Client: Which surface of the target does the binder cover?

Consultant: A helix, the strands beside it and the loops around them, on an Lcl C-terminal domain-containing protein from Xanthomonadaceae. The surface mixes charged side chains with aromatic and aliphatic ones. All structures and binding effects discussed here come from computation, not from experiment.

Client: The target sequence is: MTTNTSRFTSTQAADGTVETNIDSTTGLQWAAKPLPERVTHQQAIDQCAALDLAGYSDWRLPTRAELLTLVDLTRYDPAIDVEAFPEIKGGWFWSSDLTAWSSASAWCVGFSYGGVSYDRRSSLGFALAVRRAGQ

The starting minibinder, 92 residues long, is: EYYATITVVQKYKLPKGELTFGKFKGQAQFYDKDFDSIGEKVFEITAKTIEELIEKSKKEVAPYITKDTAIVDVAPMDEKGNPFLILMEIKR

In silico complex, binder last:
């Protein structure tokens, strides 16, 4: 099963490294690697939107729900498909969703155990870009 | 009309200890079929079991489900801030 009968179909960069993953269950396409540095929430938004990857330029910061679809409860530490996402680090990944009680805070998802938290948008967090596949 | 399936129910070790039943506060996010956010709702419930937590969380969000709602991401959090994550897919 070369594309695996599993959920993700990987695409490769010119050097053969995995570049994106297309998720058959959601119709989303994910960058295989997070942004290289932890960033503020606004930087996460801006840098995902500025990303030019795999010939696409419509990348964005995912919603909380989109990130949660990557949580794989059959795994632990990290609770994610490490074959599709080999460079997912411990820590919090920014979502585009703000808390209802403060626009200065945003929700984030962690893949160590599959959870949510929130933090001030001025804090540093990881970011993993997403787009709708087939656009 | 619609019905909802839960496509993700998290069972995991929590960094702040086990889930503490009792009062839960959280924020549900509502999305259309394209994962675009179309609303949110802060809620508070009490629950003594996982089953009760799921059922009461579904009741809290039900009045806010519209014809455009395809996904509801419900995140009740216990008094310590530990979440129990429920991803509802709205089927029509």
């Amino acid at each position: 099963m070369t594309t695996n009968t599993s959920r993700f179909t990987s695409t490769q960069a010119a050097d053969g490294t995995v570049e994106t993953n297309i998720d058959s269950t959601t119709g989303l396409q994910w960058a295989a690697k997070p942004l290289p540095e932890r960033v503020t929430h606004q930087q996460a938004i801006d840098q995902c939107a500025a990303l030019d990857l795999a010939g696409y330029s419509d990348w964005r910061l995912p919603t909380r729900a989109e990130l949660l679809t990557l949580v794989d409860l059959t795994r632990y530490d990290p609770a994610i498909d490490v074959e599709a996402f080999p460079e997912i680090k411990g820590g919090w990944f920014w979502s585009s969703d703000l808390t209802a009680w403060s626009s200065a805070s945003a929700w984030c998802v962690g893949f160590s155990y599959g959870g949510v938290s929130y933090d001030r948008r001025s804090s540093l967090g990881f970011a993993l870009a997403v787009r709708r596949a087939g656009q | 009309e619609y019905y909802a399936t839960i496509t993700v129910v998290q069972k995991y070790k929590l960094p702040k200890g086990e889930l503490t039943f009792g009062k839960f506060k959280g924020q549900a996010q509502f999305y259309d079929k394209d994962f675009d956010s179309i609303g949110e709702k802060v809620f508070e419930i009490t629950a003594k079991t996982i089953e009760e937590l799921i059922e009461k969380s579904k009741k809290e969000v039900a009045p806010y489900i519209t014809k455009d709602t395809a996904i509801v991401d419900v995140a009740p959090m216990d008094e310590k801030g530990n979440p129990f994550l429920i991803l509802m897919e709205i089927k029509r």

How do they meet?

Consultant: On the binder's second strand, Q27 hydrogen-bonds to target R64, L98 and A100, while Q29 and Y31 bond to target D97. In the following loop, binder F35 lies against target L28 and E66, and binder D36 forms a salt bridge with target R132. Binder D73 pairs with target R64, and binder L85 and L87 rest on the target helix at L68 and A65.

Client: What do the binder mutations Q10M, Y31N and D36S do?

Consultant: This mutant ranks lower than the start, which remains the running best. No reliable binding arrangement emerges. Asparagine offers less surface than Y31 did to target T63 and A65, and serine lacks the charge that paired with target R132. Either could matter, whereas first-strand Q10 only grazed the target.

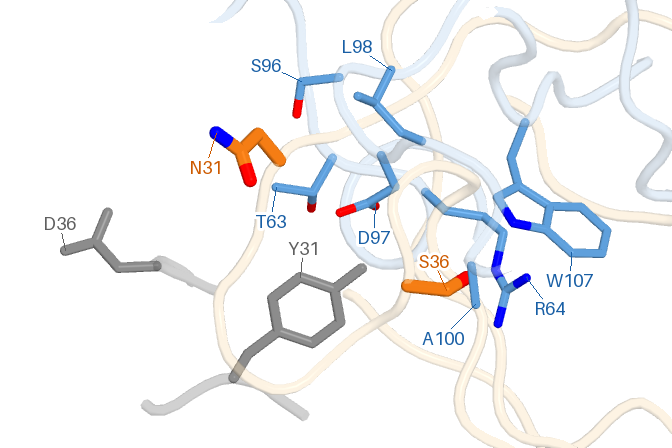
Y31N and D36S overlaid on the earlier pose near target T63, R64 and D97, with old side chains gray, new ones orange and target residues blue. Each close-up shows one of several predicted models, with close polar atoms joined by dashes; the text counts only contacts that most of the models share.

Client: And K13R, Y31F and E40N?

Consultant: They are inferior by the score, and the model cannot place the binder with confidence. K13 and third-strand E40 had little contact. Phenylalanine keeps the ring at 31 but drops the hydroxyl, so losing the bond to target D97 is a plausible, unproven cause.

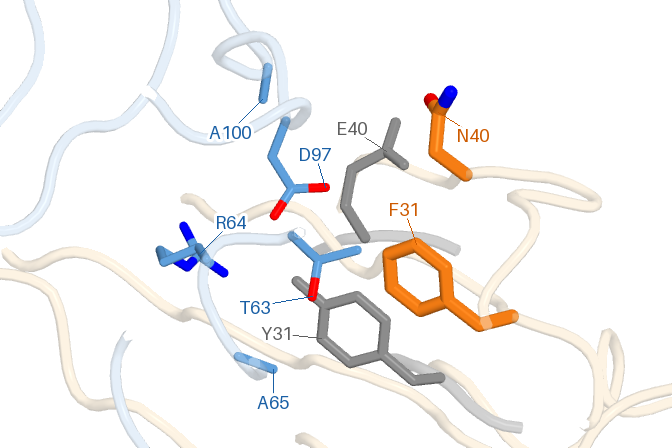
Y31F and E40N with target T63, A65, D97 and A100.

Client: What about A4G with Q29N?

Consultant: The pair ranks far higher and becomes the running best. Loop position 4 has no lasting target contact either way. The shorter N29 gives up the bond to target D97 and only brushes it and R64, while binder L85 gains contact with target G114. These contacts do not explain so large a gain.

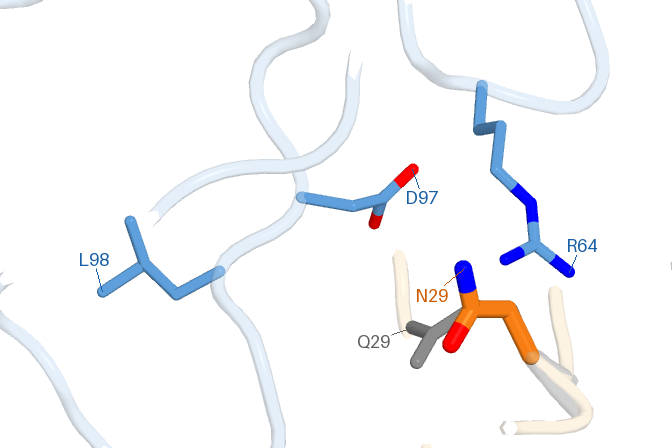
Q29N beside target R64, D97 and L98.

Client: Suppose we add V9I and D34N.

Consultant: The mutant ranks about level, so neither is kept. First-strand position 9 loses a faint touch on target L73. Loop position 34 still bonds to target R132 through the backbone, which needs no side-chain charge. Elsewhere, binder Q10 and D73 gain contact with target L68, while binder L85 loses target G114 and L87 loses A65.

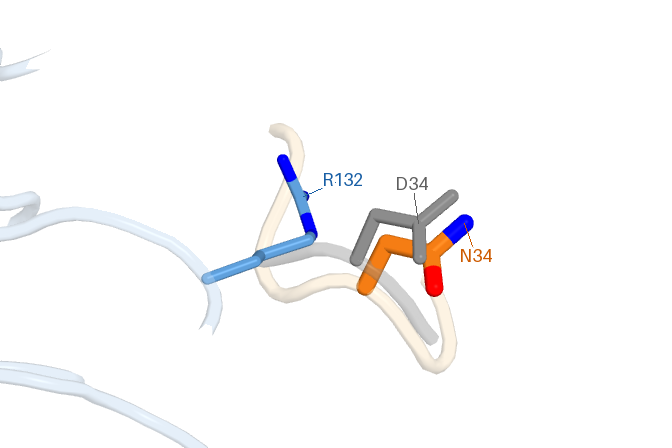
D34N next to target R132.

Client: How do Q27F, K33D and E40D fare?

Consultant: They are predicted to impair binding severely, leaving no dependable pose. Q27 was bonded to target R64, L98, A100 and W107, and a phenyl ring cannot replace an amide's hydrogen bonds. It is the likeliest culprit, since K33 and E40 were marginal contacts.

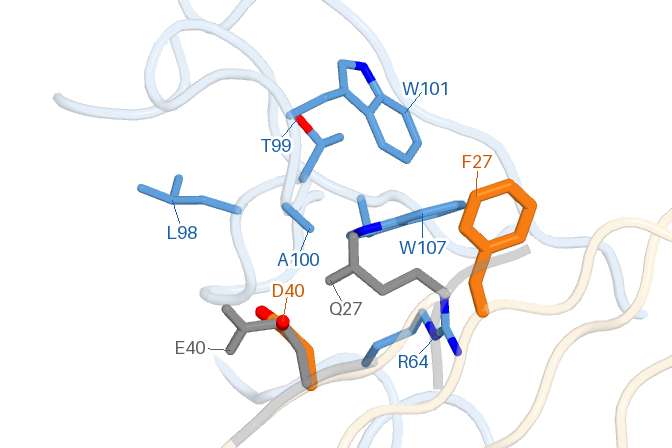
Q27F and E40D superposed on the earlier pose, with target R64, L98, A100 and W107.

Client: What happens with A75K and L85F?

Consultant: That mutant ranks much lower, and its placement is uncertain. Fourth-strand A75 lay just by target R64, where lysine would bring like charges together. Fifth-strand L85 fitted against target L68, G114 and V116, where a rigid ring may be too bulky.

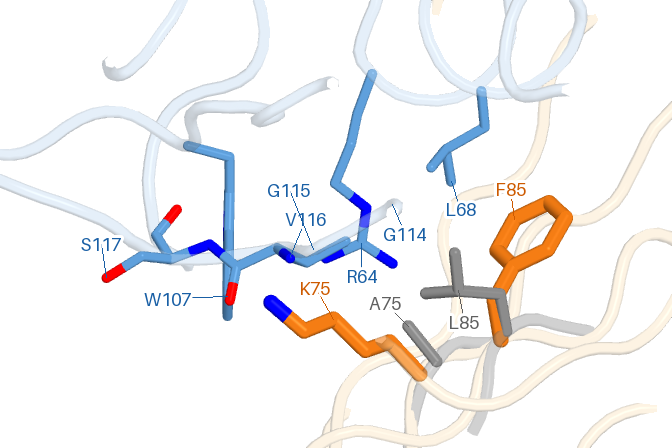
A75K and L85F set on the earlier pose among target R64, L68, W107 and V116.

Client: Take Q10M, P15N and Q27I.

Consultant: Together they are far inferior by the score, with no convincing complex. Q10 contacted target L73, and loop residue P15 leaned on target Y113. Isoleucine, like phenylalanine, removes the polar group at 27, which again suggests that it matters without isolating it.

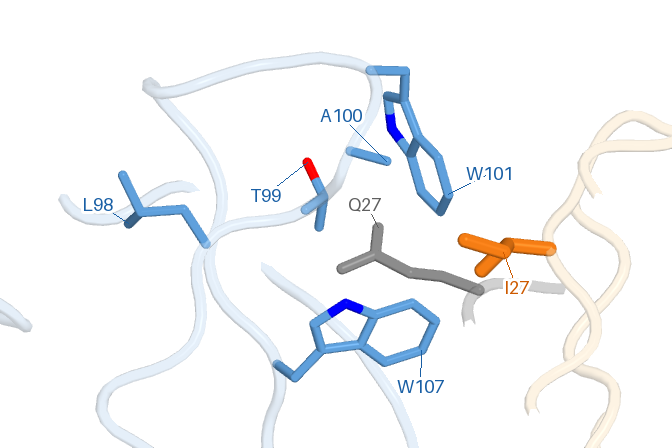
Q27I with target L98, T99, A100 and W107.

Client: What of D34N, P83A and F84I?

Consultant: These are predicted to improve binding, and all three enter the running best. N34 retains the backbone bond to target R132. In the later loop, position 83 trades contact with target G115 for a light touch on V116, and 84 makes no consistent contact. D34N was in a neutral mutant earlier, which hints at the other two, but the contacts offer no clear reason.

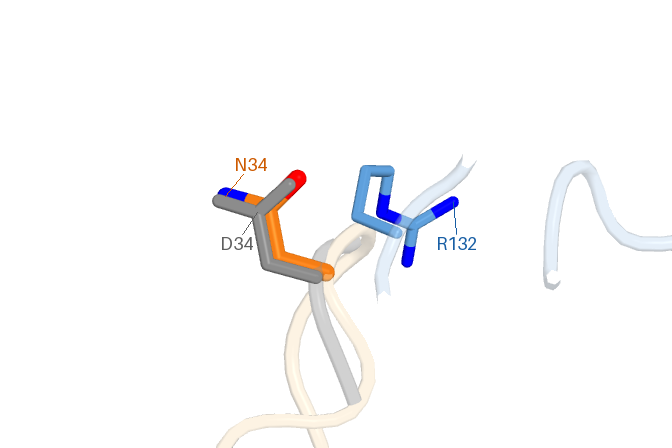
D34N shown with target R132.

Client: And F35I with A75Q?

Consultant: The ranking falls far lower, and no pose is trustworthy. The F35 ring spanned target L28, A65, E66 and T69, a patch that isoleucine probably covers less well. A75 sat against target V116, where glutamine may lack room.

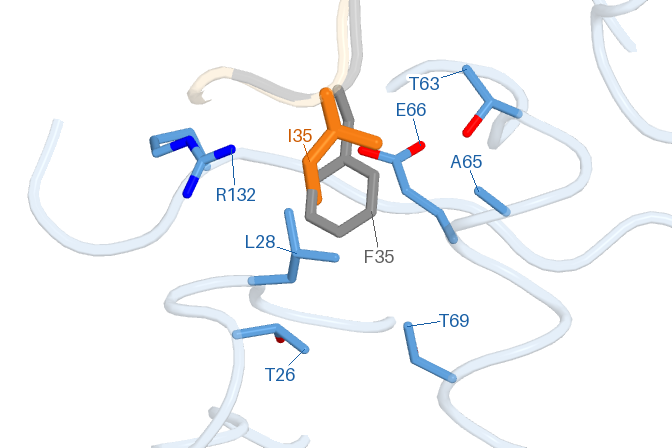
F35I placed on the earlier pose, facing target L28, A65, E66 and T69.

Client: How about K13A, G26A and N29Q?

Consultant: This mutant is superior by the score and takes over as the running best. The binder shifts. Where K13 lay on target Y113, the small A13 sits against target G115 and V116, perhaps letting the first strand draw closer. Binder K11 now contacts target L68 and bonds to the backbone of T69, despite nearing the positive target R7. Q29 regains its bond to target D97, and second-strand A26 makes no regular contact. Binder Y31 and D73 lose backbone-mediated bonds to target A65 and R64, respectively. No single mutation can take the credit.

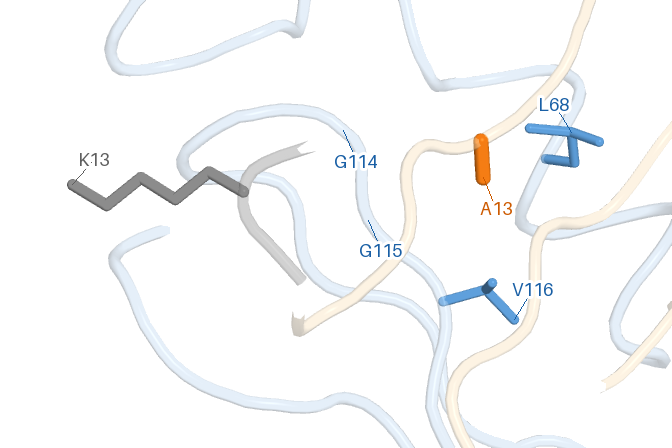
K13A by target L68, G115 and V116, with the old binder overlaid on the new pose.

Client: What do Y12F and I86E do?

Consultant: They rank far lower, without a well-defined pose. First-strand Y12 only skimmed target L68 and L73, and fifth-strand I86 skimmed L68, so lost contacts explain little. A new charge near that leucine, or a disturbed binder fold, may be responsible.

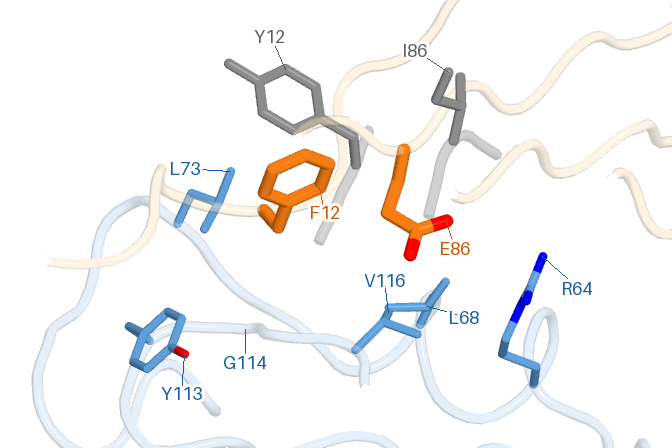
Y12F and I86E near target R64, L68 and L73.

Client: Consider Y12L, Q29H and D36E.

Consultant: The mutant ranks higher, and the running best adopts all three. H29 exchanges the hydrogen bond to target D97 for one to R64 and lies against both, so a compact polar ring seems to suit this charged spot. E36 keeps the salt bridge to target R132 with a longer arm, and L12 remains a light contact. The gain comes despite binder Q27 no longer resting on target W107, and binder Y31 and D73 losing bonds to target D97 and A65.

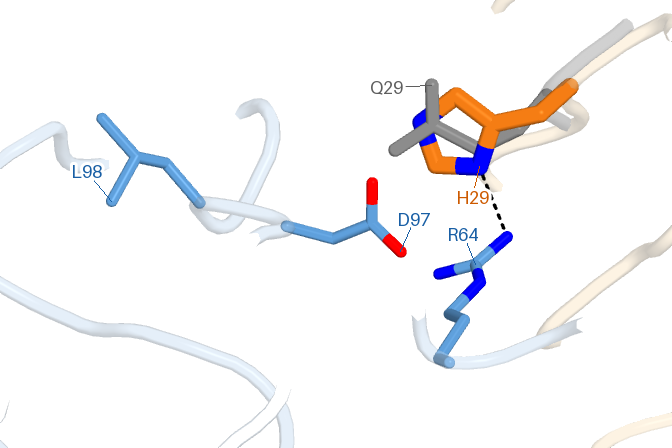
Q29H alongside target R64, D97 and L98.

Client: What about K11W, K25S and A75S?

Consultant: They are much inferior by the score. W11 merely grazes target L73, whereas lysine lay along target L68 and T69 and bonded to the backbone of T69 and V71. Second-strand S25 loses the lysine's contact with target W101. Binder A13 and L14 also lose contacts with target G115, V116 and Y113, suggesting that the first strand slips. New bonds from binder S75 to target R64, and from Q10 to the target backbone, evidently do not compensate.

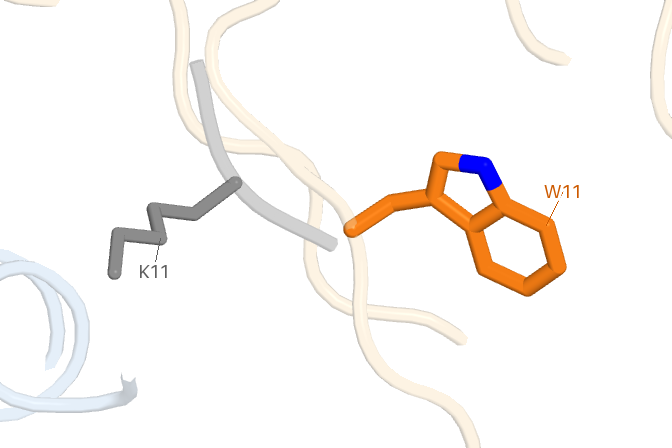
K11W with the old binder overlaid on the new pose, no target residue being near enough to draw.

Client: And H29Q, E36D and I84F?

Consultant: Restoring these starting residues is predicted to impair binding greatly. Q29 only brushes target R64 and D97, the shorter D36 loses the salt bridge to target R132, and position 84 stays peripheral. Binder K11 also loses contacts with target L68 and V71. Glutamine and aspartate both made bonds in earlier designs, so their value seems to depend on the surrounding residues and pose.

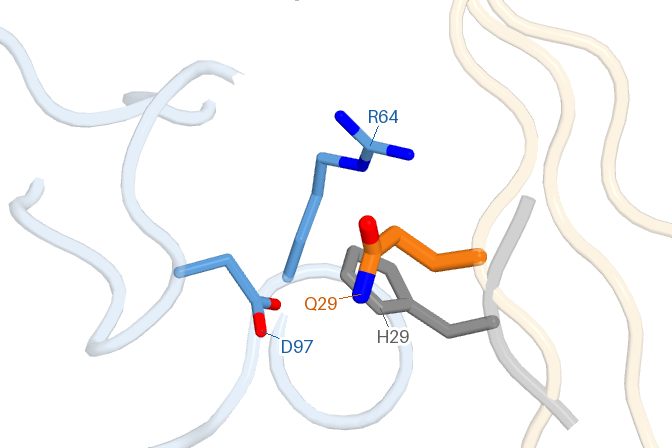
H29Q beside target R64 and D97.

Client: How does K11V with L87V do?

Consultant: It ranks far lower, and the model finds no secure placement. Valine removes the like charge near target R7, but it cannot donate lysine's side-chain bonds to the target backbone. At 87, it may be too short to reach target A65 and L68 as leucine did.

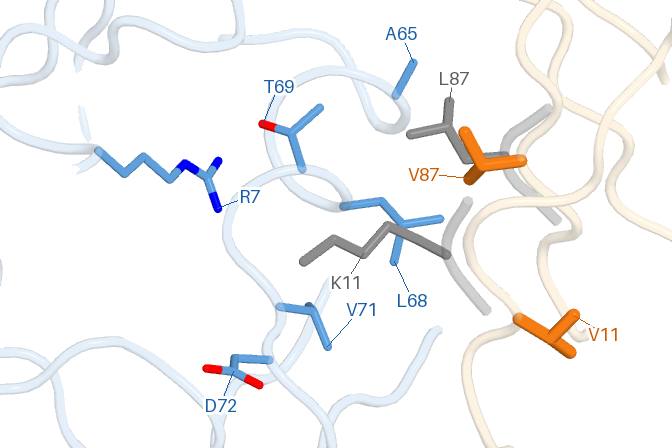
K11V and L87V overlaid on the earlier pose near target R7, A65, L68, T69 and V71.

Client: What comes of T7H, L12Y and L14S?

Consultant: A large predicted impairment of binding, with the pose unresolved. On the first strand, T7 had no stable contact and L12 little. L14 lay on target Y113 and paired backbone to backbone with G114 and V116. Serine could keep those bonds in principle, but the leucine's hydrophobic contact may be what holds them in place.

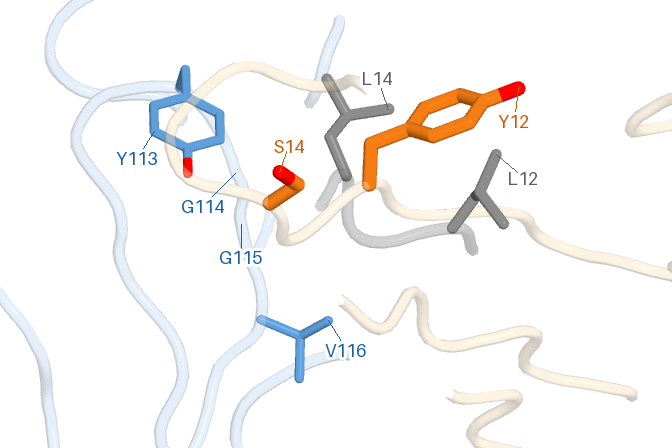
L12Y and L14S on the earlier pose, with target Y113, G114, G115 and V116.

Client: Take Y31R, L85Y and I86H.

Consultant: By the score they are far inferior, and no credible arrangement appears. Y31 rested on target A65, and arginine replaces its ring with a flexible, charged chain. L85 nestled against target R64, L68 and V116, where tyrosine may crowd the site. I86 was hardly involved.

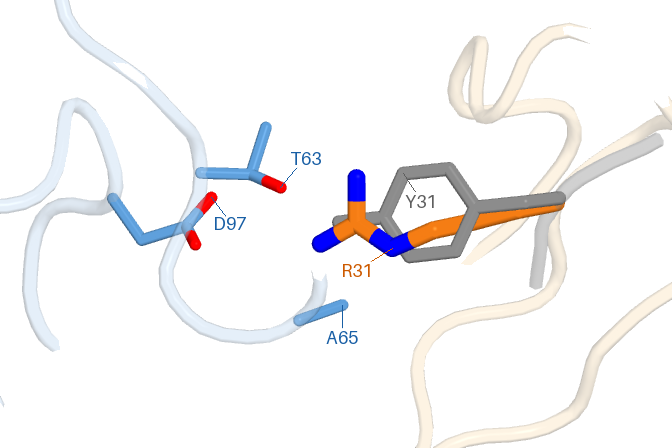
Y31R superposed on the earlier pose by target T63, A65 and D97.

Client: What about K11L, P15L and K25I?

Consultant: This mutant ranks much lower and has no reliable pose. Leucine lacks the amine that K11 offered to target T69 and V71. P15 made a backbone bond to target Y113, which its rigidity may have helped, and isoleucine may not reach target W101 as K25 did.

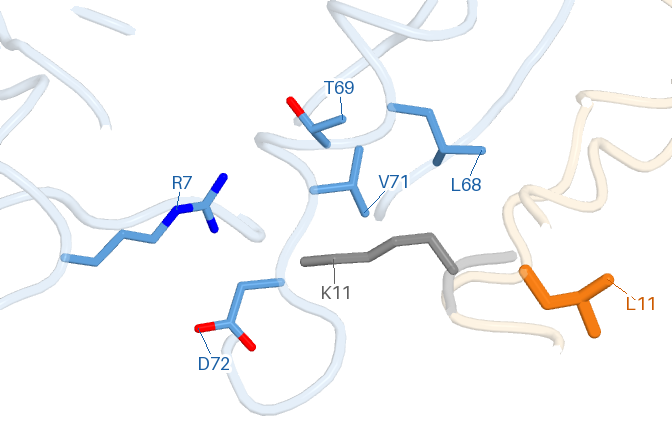
K11L set on the earlier pose near target R7, L68, T69 and V71.

Client: And L14E, A75T and L85D?

Consultant: They are predicted to impair binding heavily, leaving the placement in doubt. Two leucines that covered target Y113, L68 and V116 become acids, which are costly to bury. Threonine also adds bulk where A75 met target W107.

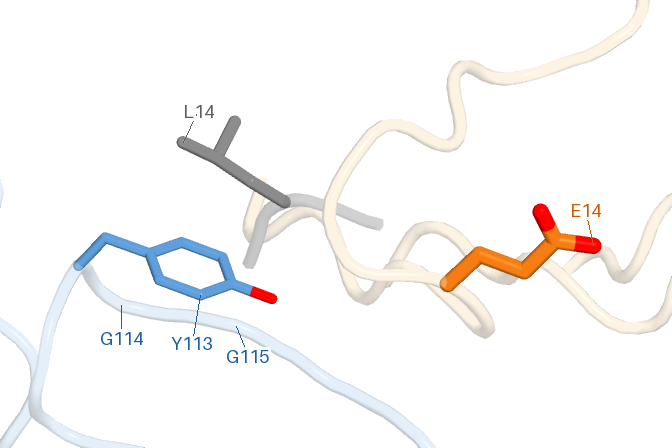
L14E overlaid on the earlier pose beside target Y113, G114 and G115.

Client: Which design is best overall?

Consultant: The one carrying A4G, Y12L, K13A, G26A, Q29H, D34N, D36E, P83A and F84I. It ranks far higher than the start, and its interface is predicted with confidence.

Its sequence is: EYYGTITVVQKLALPKGELTFGKFKAQAHFYDKNFESIGEKVFEITAKTIEELIEKSKKEVAPYITKDTAIVDVAPMDEKGNAILILMEIKR

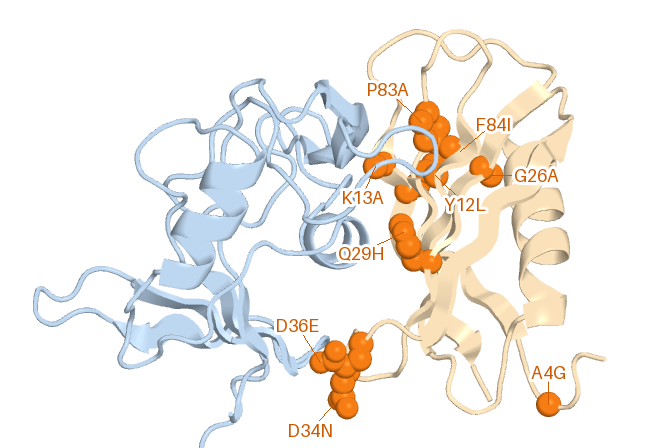
The whole final complex, with the target pale blue, the binder pale orange and side chains that differ from the start as orange spheres.

Client: So what does this target want from a binder?

Consultant: The predictions favor polar groups placed to meet the target's backbone and charges. These are binder Q27 at the target L98 to A100 loop, H29 against target R64 and D97, D73 at target R64, E36 at target R132, and K11 at the backbone of target T69 and V71.

They also favor well-fitted hydrophobic surfaces: binder Y31 and F35 on the target helix, L85 and L87 around target L68, and L14 on target Y113 with its backbone paired to the neighboring strand. Small alanines at binder 13 and 75 appear to suit close approaches.

They disfavor hydrophobic replacements at binder 11 and 27, aromatic rings or acids at 85, polar residues at 14, and anything tried that is larger than alanine at 75. Because every mutant combines changes, these preferences are inferences from the overall pattern.